# A helical minibinder on a thiamine phosphate synthase/TenI domain

The surface covered by this binder is formed by two helices and their adjoining loops in a thiamine phosphate synthase/TenI domain-containing protein from Thalassospira. It is largely polar, with leucines set among arginine, lysine, glutamine, asparagine and serine. The binder, 93 residues long, lies across it using its second and third helices.

Target sequence: MDKALLKQARRLNLRNGGPNCPIPPIVLMTDDQRMPNPEAAIPALPRDSMVIFRHYDHPRRFQIAASLRTICRAKGIPFLVANDVSLALRLDADGMHFPEYRALTDPGIYQRIPEYFLHTSACHSLQTIRRLALLPKQIRPDSVLISPIFATQSHPGAKPMSNNKANQMIRACQQANMVPIGLGGISAQTIRNLRTSALASVAGIGFSVGSHLPSR

Starting binder: MSYEELMEVLFKAYKALAEEAILKALEESETASEFVPRRLKIDDRAIAELIRRFGVTLMEAFDAFGIFEKWFDDKYGDYVDEVLEERKRRRER

This is the structural model for those sequences.
């Protein structure tokens, strides 16, 4: 992992999340197409990292998730499962991640996970954060992945959000005691634009393999 | 009234409550740290006023807010960013 990126992410986490922040400075998002060897990517992470396992439709999803869970446990880093409550429970995961549509159309699913789970949600608008903030504290996400912060090869042509919109979303997270995580186009180069940000953590797919590579 | 027609009515009302107030808050703010809380308070008041005036649900008011948020960001987002960045550069000379 790039040393300058890691240093800046740690500064953001300490400054904005504090010493007891439940979310580490680095969040790795898995992806079955853009991360063909996740078993190699996770050992390369710093110890102050978290993994969100996605691989939504992979035919061997359970076997891959079980392998990654074992690696994360051995390294002592949190392992979260995206969207599949049954899989998270079967693997004794550390928590769950939900795509934005759950917040908008089906937040009742949040009652089906243990309260001790780390709970994260993807968000692309202030509307989503406001809906999440209305949830009882016991089922409200611990953190929100705000995206896209910068232009990303994952969604070519999509405009990144304005600084004004990002700052509003970050502030709304803070007011609701949800840790703001930045996602989308964050690299050693672009993280320099986050020096004054109130983000507490940064997320990406390719931190160990170059998150801004053009090919897929 | 269809949901789409309701949203048009609520968007126009939201715009009347918030557009000028947000621009005035920007004019009165030297930093994003001053502007962002003022903007969020304006949005909160507008949401509450839609509920009070039209008897809509909180979800309906949030949907109208989402439409306004996208519209405002499309129209003014770059302008707001430029204004605050220029003020920052002047302070740091």
């Amino acid at each position: 992992m790039d040393k300058a990126l890691l240093k800046q992410a740690r500064r953001l986490n300490l400054r904005n999340g504090g010493p007891n922040c439940p979310i580490p400075p680095i969040v790795l998002m898995t992806d079955d197409q853009r991360m063909p060897n996740p078993e190699a990517a996770i050992p390369a992470l710093p110890r102050d990292s978290m993994v969100i396992f996605r691989h939504y439709d992979h035919p061997r999803r359970f076997q891959i998730a079980a392998s990654l869970r074992t690696i994360c446990r051995a390294k002592g880093i949190p392992f979260l499962v995206a969207n599949d409550v049954s899989l998270a429970l079967r693997l004794d995961a550390d928590g769950m991640h939900f795509p934005e549509y759950r917040a908008l159309t089906d937040p009742g699913i949040y009652q089906r996970i243990p309260e001790y789970f780390l709970h994260t949600s993807a968000c692309h608008s202030l509307q989503t954060i406001r809906r999440l903030a209305l949830l009882p504290k016991q089922i409200r996400p611990d953190s929100v992945l705000i995206s896209p912060i910068f232009a990303t090869q994952s969604h070519p042509g999509a405009k990144p959000m304005s600084n004004n919109k990002a700052n509003q979303m970050i502030r709304a997270c803070q007011q609701a005691n949800m840790v703001p995580i930045g996602l989308g186009g964050i690299s050693a180069q672009t993280i320099r634009n986050l020096r004054t940000s109130a983000l507490a953590s940064v997320a990406g797919i390719g931190f160990s393999v170059g998150s801004h590579l053009p090919s897929r | 009234m269809s949901y789409e027609e309701l949203m048009e009515v609520l968007f126009k009302a939201y715009k009347a409550l918030a557009e000028e107030a947000i621009l005035k808050a920007l004019e009165e703010s030297e930093t994003a740290s001053e502007f962002v809380p003022r903007r969020l308070k304006i949005d909160d008041r507008a949401i509450a006023e839609l509920i009070r005036r039209f008897g809509v649900t909180l979800m309906e008011a949030f949907d109208a807010f989402g439409i306004f948020e996208k519209w405002f960001d499309d129209k003014y987002g770059d302008y707001v960013d430029e204004v605050l960045e220029e003020r920052k550069r002047r302070r740091e000379r």

All structures and changes in binding described here are computational predictions, and none has been confirmed by experiment. Each round makes one or more substitutions in the parent sequence, meaning the best binder design up to that point, and is judged against it.

## The middle of helix 3 and the target's Gln127 helix

In round 1, D63K is predicted to destabilize the complex severely. Binder Asp63, on helix 3, forms a hydrogen bond with target Gln127 and a salt bridge with target Arg131. With lysine there, the binder cannot be placed reliably. A likely reason is that a positive charge now faces the arginine in place of a complementary carboxylate.

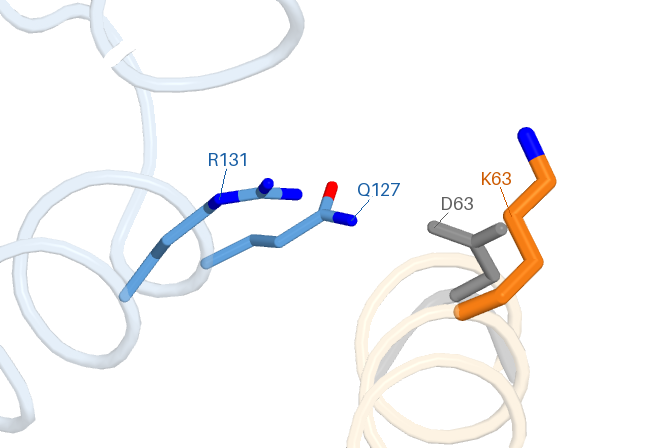
D63K is shown beside target Gln127 and Arg131, with the old side chain in gray, the new one in orange and target residues in blue. These views use one predicted model apiece and draw its polar contacts as dashes; the text follows the consensus of the predictions, so the two can differ.

Round 2 tests D63E + V80F, which is expected to be a much weaker binder. No dependable binding geometry emerges. Glutamate keeps the charge facing target Arg131 but reaches one methylene farther, while phenylalanine adds bulk where binder Val80 rests on target Asn164. Either could spoil the fit, and the pair does not tell them apart.

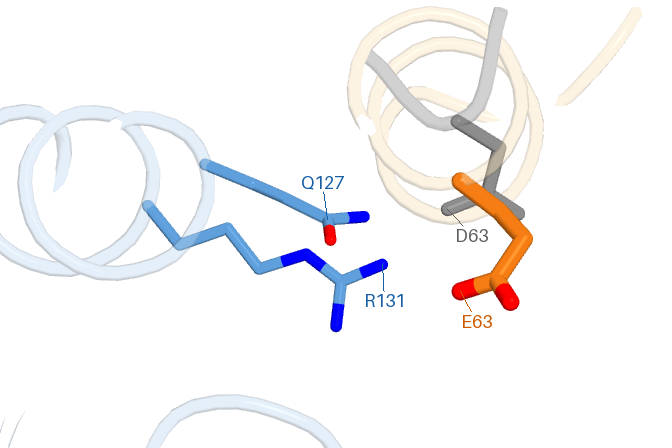
D63E is shown with target Gln127 and Arg131.

With F62L in round 3, the modelled interface improves greatly. Binder Phe62, on helix 3, lies against target Arg130, Arg131 and Leu134 and makes a backbone hydrogen bond to target Gln127. Leucine keeps the hydrogen bond but gives up that packing, and binder Glu69 gains a salt bridge to target Lys165. Lost packing hardly explains a gain; perhaps the smaller, still hydrophobic side chain lets the whole helix settle better. F62L is carried forward in the parent sequence.

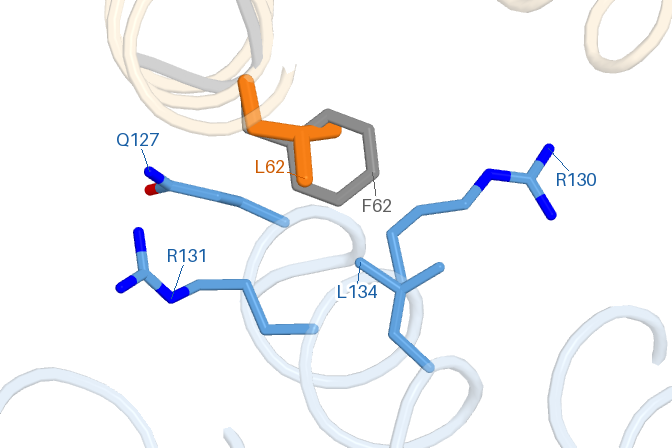
F62L is shown among target Gln127, Arg130, Arg131 and Leu134.

In round 4, L62E + D81T is predicted to impair binding heavily. In the parent, binder Leu62 bonds through its backbone to target Gln127, and binder Asp81 hydrogen-bonds to the backbone of target Asn163 and Asn164. The variant, which has no trustworthy docked arrangement, adds a charge at a hydrophobic position and removes one from a polar anchor. Either change may be responsible.

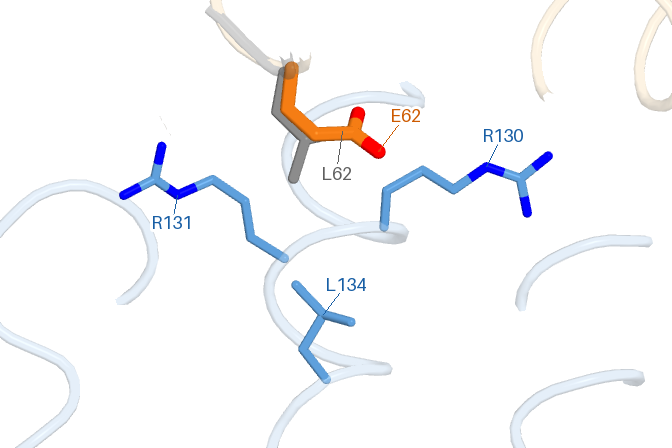
L62E is overlaid on the parent's pose near target Arg130, Arg131 and Leu134.

## Helix 3 between the target's Ser162 loop and Leu126

Round 5 combines V80L + D81T, and the modelled interface deteriorates sharply. Binder Val80 normally touches target Asn164, while binder Asp81 sits against target Ser162 and Asn163, where a loop enters a helix. Backbone amides exposed at the start of a helix suit a carboxylate, which neutral threonine would imitate poorly. The variant's placement is uncertain, however, and the longer leucine may share the blame.

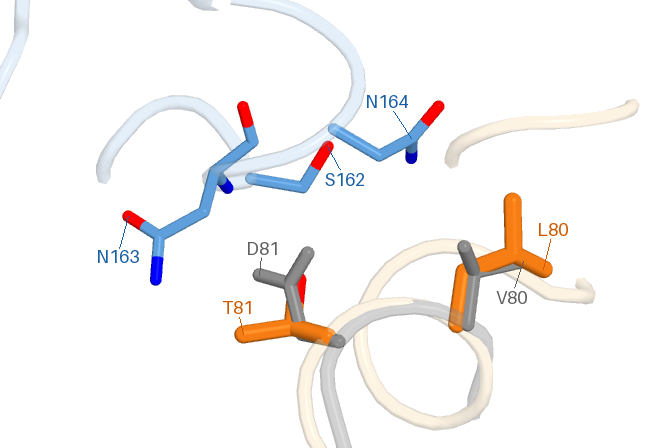
V80L + D81T is overlaid on the parent's pose beside target Ser162, Asn163 and Asn164.

G77Y, in round 6, is predicted to destabilize the complex greatly. Binder Gly77, on helix 3, only grazes target Ser162 and Asn164, and the tyrosine variant finds no convincing position on the target. Glycine probably allows a close approach here that leaves no room for an aromatic ring. A residue can matter for the space it leaves free.

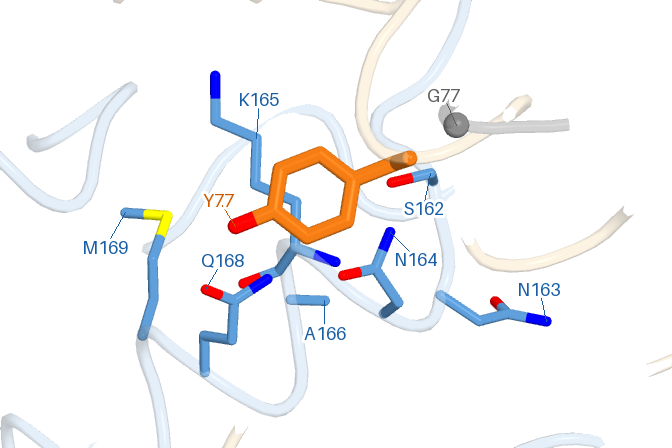
G77Y is superimposed on the parent's pose among target residues including Ser162, Asn164, Lys165 and Gln168.

The round 7 variant, L62Y + D81Q, is expected to be a far weaker binder. Tyrosine returns a ring to the position beside target Gln127, and glutamine removes the charge facing the backbone of target Asn163 and Asn164. The new contacts cannot be assigned with confidence. The earlier preference for leucine over phenylalanine makes the ring suspect, but its effect is not isolated.

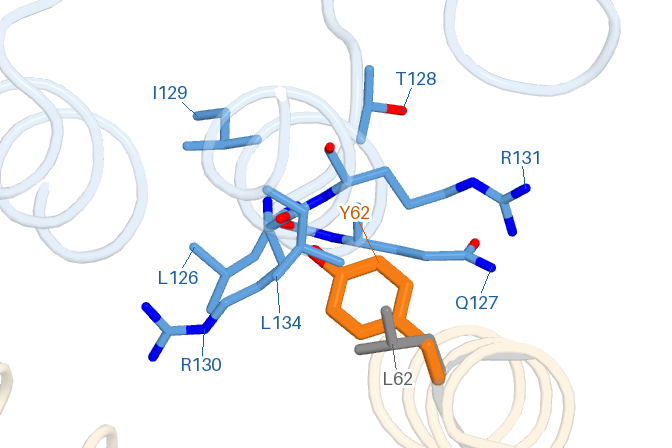
L62Y is superimposed on the parent's pose near target residues including Gln127, Arg130, Arg131 and Leu134.

In round 8, D73W + G77T is predicted to impair binding severely. Binder Asp73 hydrogen-bonds to target Ser162, one helical turn from binder Gly77. The variant yields no reliable complex. A large indole and a branched threonine on the same face of helix 3 plausibly crowd the target loop, although either alone might suffice.

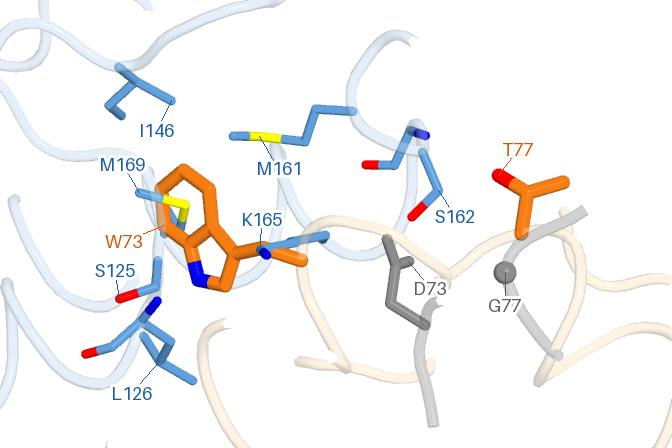
D73W + G77T is laid onto the parent's pose, with target Leu126, Met161, Ser162 and Lys165 among the residues drawn.

Round 9 introduces F65D, and the modelled interface deteriorates drastically. Binder Phe65, on helix 3, covers target Leu126 and Gln127, whereas the aspartate variant has no well-defined position. A short, charged side chain is poorly suited to covering a leucine, so the loss of hydrophobic packing is the probable cause.

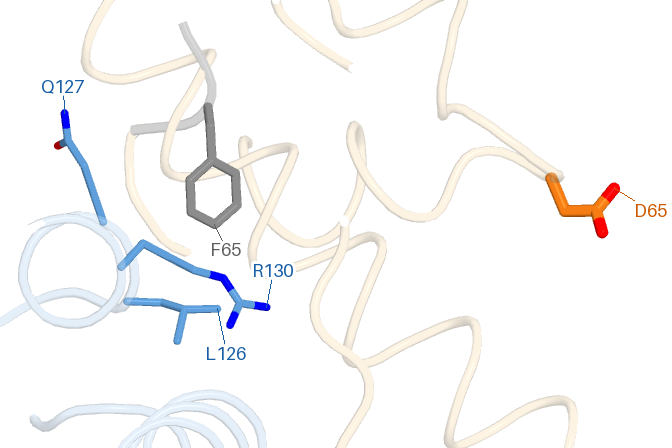
F65D is laid onto the parent's pose beside target Leu126, Gln127 and Arg130.

## Helices 2 and 3 around the target's Leu126

In round 10, D43S is predicted to destabilize the complex strongly. Binder Asp43, on helix 2, makes only glancing contact with target Leu126 and Gln168. The variant docks differently, with its Ser43 just brushing target Thr70. The direct contacts do not explain so large an effect, though the negative charge may help orient the binder on this basic surface.

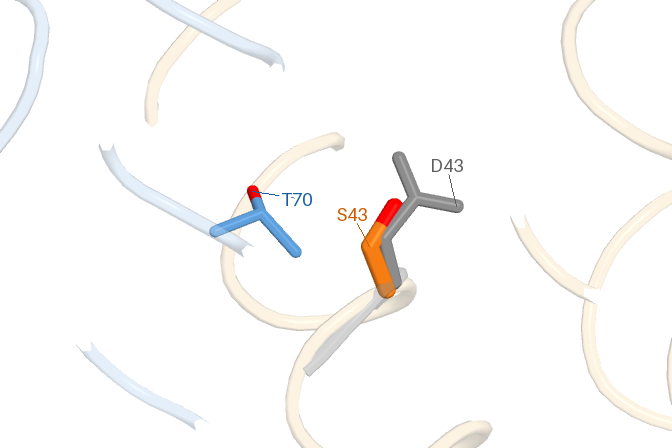
D43S is shown near target Thr70, with the parent binder laid onto the variant's pose.

P37E + E69T, in round 11, is expected to give a much weaker binder. Binder Pro37 rests against target Arg171. Binder Glu69 lies on target Ser125 and Leu126, hydrogen-bonds to the backbone of target Leu126 and Gln127, and pairs with target Lys165. Short, neutral threonine is unlikely to reproduce that network, but the variant cannot be docked with confidence, and replacing the proline may also contribute.

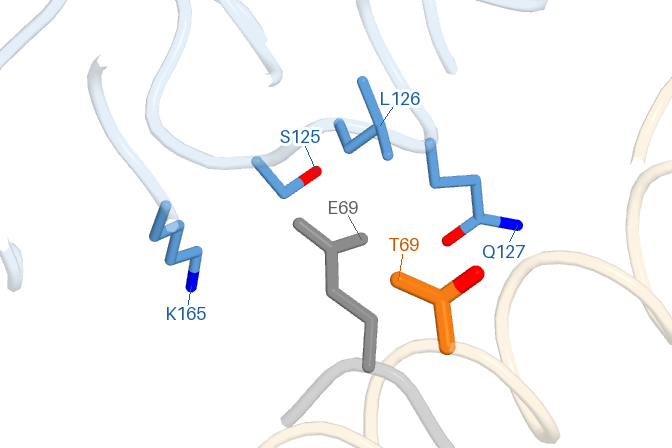
E69T is shown with target Ser125, Leu126, Gln127 and Lys165.

In round 12, G66S is predicted to impair binding greatly. Binder Gly66, on helix 3, scarcely reaches target Gln127, while serine packs against it. Binder Met59, Phe65 and Glu69 gain packing on target Arg131, Arg130 and Lys165, respectively. Yet Glu69 loses its packing on target Ser125 and Leu126 and its hydrogen bond to the Leu126 backbone. Even a small side chain appears to shift the helix, trading a well-placed anchor for less useful contacts.

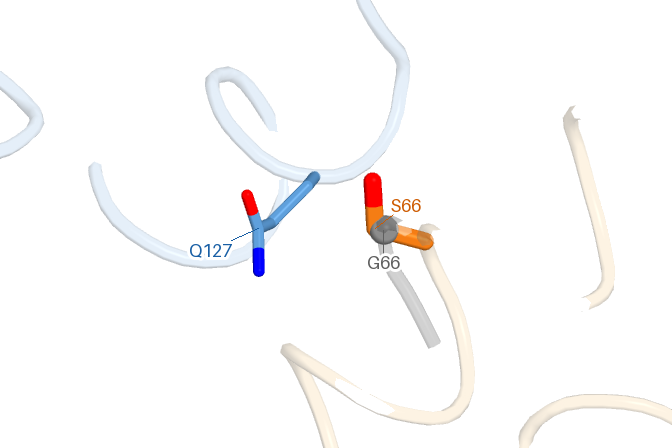
G66S is shown next to target Gln127.

With L40R + D43S in round 13, the modelled interface deteriorates badly. Binder Leu40, on helix 2, nestles among target Leu126, Gln168 and Arg171, and the variant has no credible placement. Arginine would bring like charge close to target Arg171. Since D43S alone is already very unfavorable, however, the cost of L40R remains unknown.

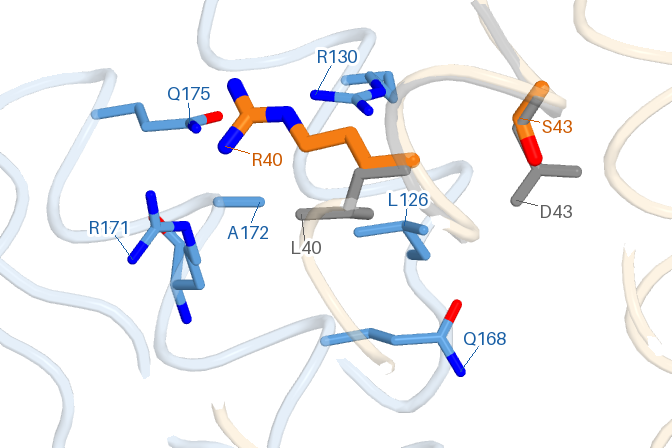
L40R + D43S is overlaid on the parent's pose among target residues including Leu126, Arg130, Gln168 and Arg171.

## The acidic side chains of helix 3 and their neighbors

D81R, in round 14, is predicted to destabilize the complex severely. Binder Asp81 hydrogen-bonds to the backbone of target Asn163 and Asn164, while the arginine variant lacks a reliable binding mode. This substitution isolates the position. Arginine's side chain cannot accept hydrogen bonds from backbone amides, and its length and charge probably suit the start of a helix poorly.

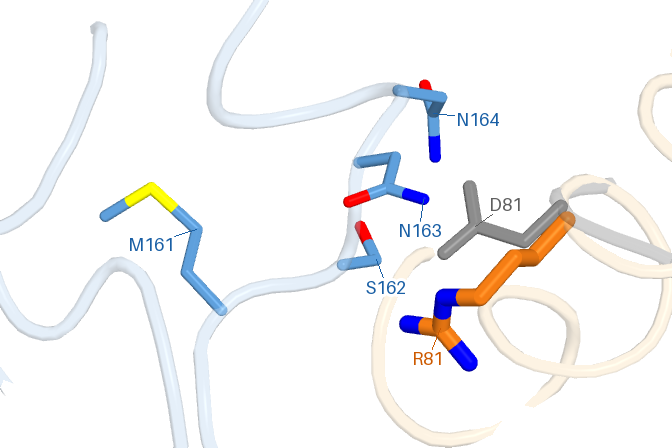
D81R is overlaid on the parent's pose beside target Met161, Ser162, Asn163 and Asn164.

D73E + R87K, in round 15, is predicted to improve binding. Binder Glu73 keeps the hydrogen bond that aspartate makes to target Ser162, adds one to that residue's backbone and lies against target Lys165. Binder Ile47, Leu62 and Phe65 also gain packing on target Arg130. Binder position 87 has no lasting target contact as either arginine or lysine. Glutamate's longer reach is thus a plausible explanation, although neither substitution is tested alone. Both join F62L in the parent sequence.

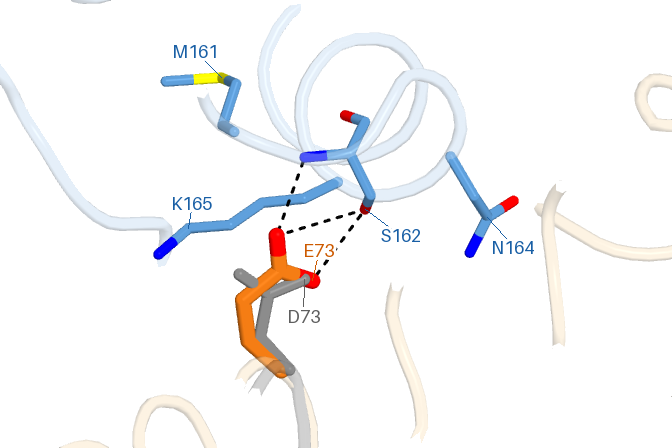
D73E is shown with target Met161, Ser162, Asn164 and Lys165.

The round 16 variant, L58I + D81E, is expected to be a weaker binder. Binder Ile58 still touches target Leu134, and binder Glu81 retains aspartate's contacts with target Ser162, Asn163 and Asn164. Elsewhere, binder Leu62 gains packing on target Arg131, but binder Glu69 loses its contact with target Ser125 and its bond to the target Gln127 backbone. Binder Glu73 also loses its bond to the target Ser162 backbone. One or both of these conservative changes may displace helix 3 enough to loosen distant anchors.

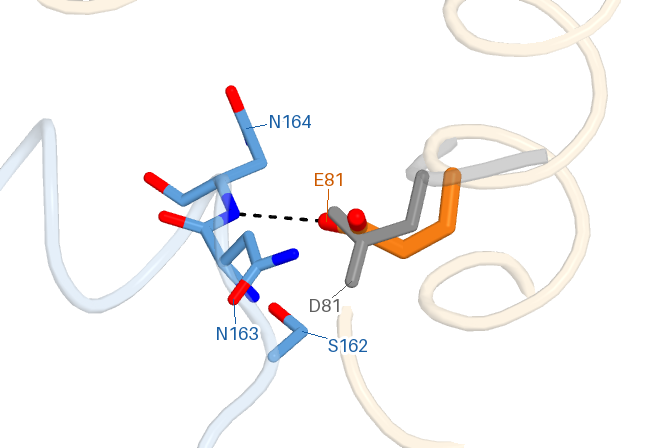
D81E is shown with target Ser162, Asn163 and Asn164.

In round 17, L62Q + D63T is predicted to impair binding heavily. In the parent, binder Leu62 leans on target Arg130, and binder Asp63 engages target Gln127 and Arg131. The variant cannot be positioned with any certainty. Glutamine makes a hydrophobic position polar and threonine cannot form the salt bridge, so both are plausible causes.

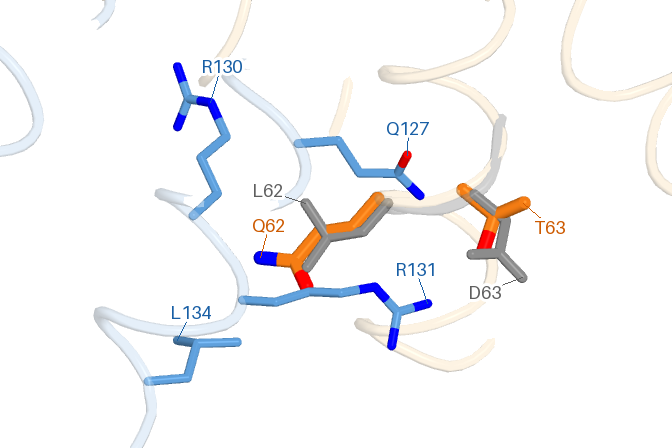
L62Q + D63T is laid onto the parent's pose near target Gln127, Arg130, Arg131 and Leu134.

## The interface as a whole

The best design of the series carries F62L + D73E + R87K and is expected to be a much stronger binder than the starting design. Its interface is predicted with confidence.

Final binder: MSYEELMEVLFKAYKALAEEAILKALEESETASEFVPRRLKIDDRAIAELIRRFGVTLMEALDAFGIFEKWFEDKYGDYVDEVLEEKKRRRER

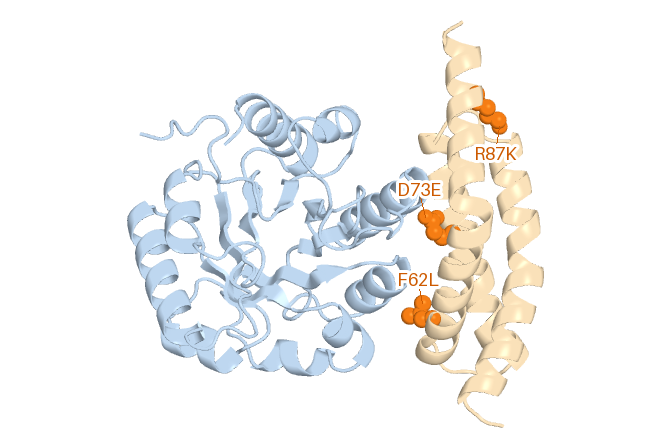
The whole final complex is shown with the target in pale blue, the binder in pale orange and the side chains that differ from the start as orange spheres.

The predictions favor a row of precisely placed carboxylates on binder helix 3. Asp63 pairs with target Arg131, Glu69 meets the backbone of target Leu126 and Gln127 as well as the charge of target Lys165, Glu73 reaches target Ser162, and Asp81 meets the backbone of target Asn163 and Asn164. Length seems to matter too, although the preferences for glutamate at 73 and for aspartate over glutamate at 63 and 81 rest on paired substitutions. Binder Asp44 and Asp78, never varied, add salt bridges to target Arg130 and Lys159.

Between these anchors, the models favor hydrophobic binder residues of suitable size: leucine over phenylalanine at 62, and Phe65 retained over target Leu126. Binder Val36, Pro37, Leu40, Leu58 and Val80 supply further packing, though none is varied alone. Binder Gly66, Gly77 and Asp43 are best kept despite their slight contacts. The predictions argue against positive charge at binder positions 63 and 81, against an acid at 65, and against added bulk at the glycines where helix 3 passes close to the target.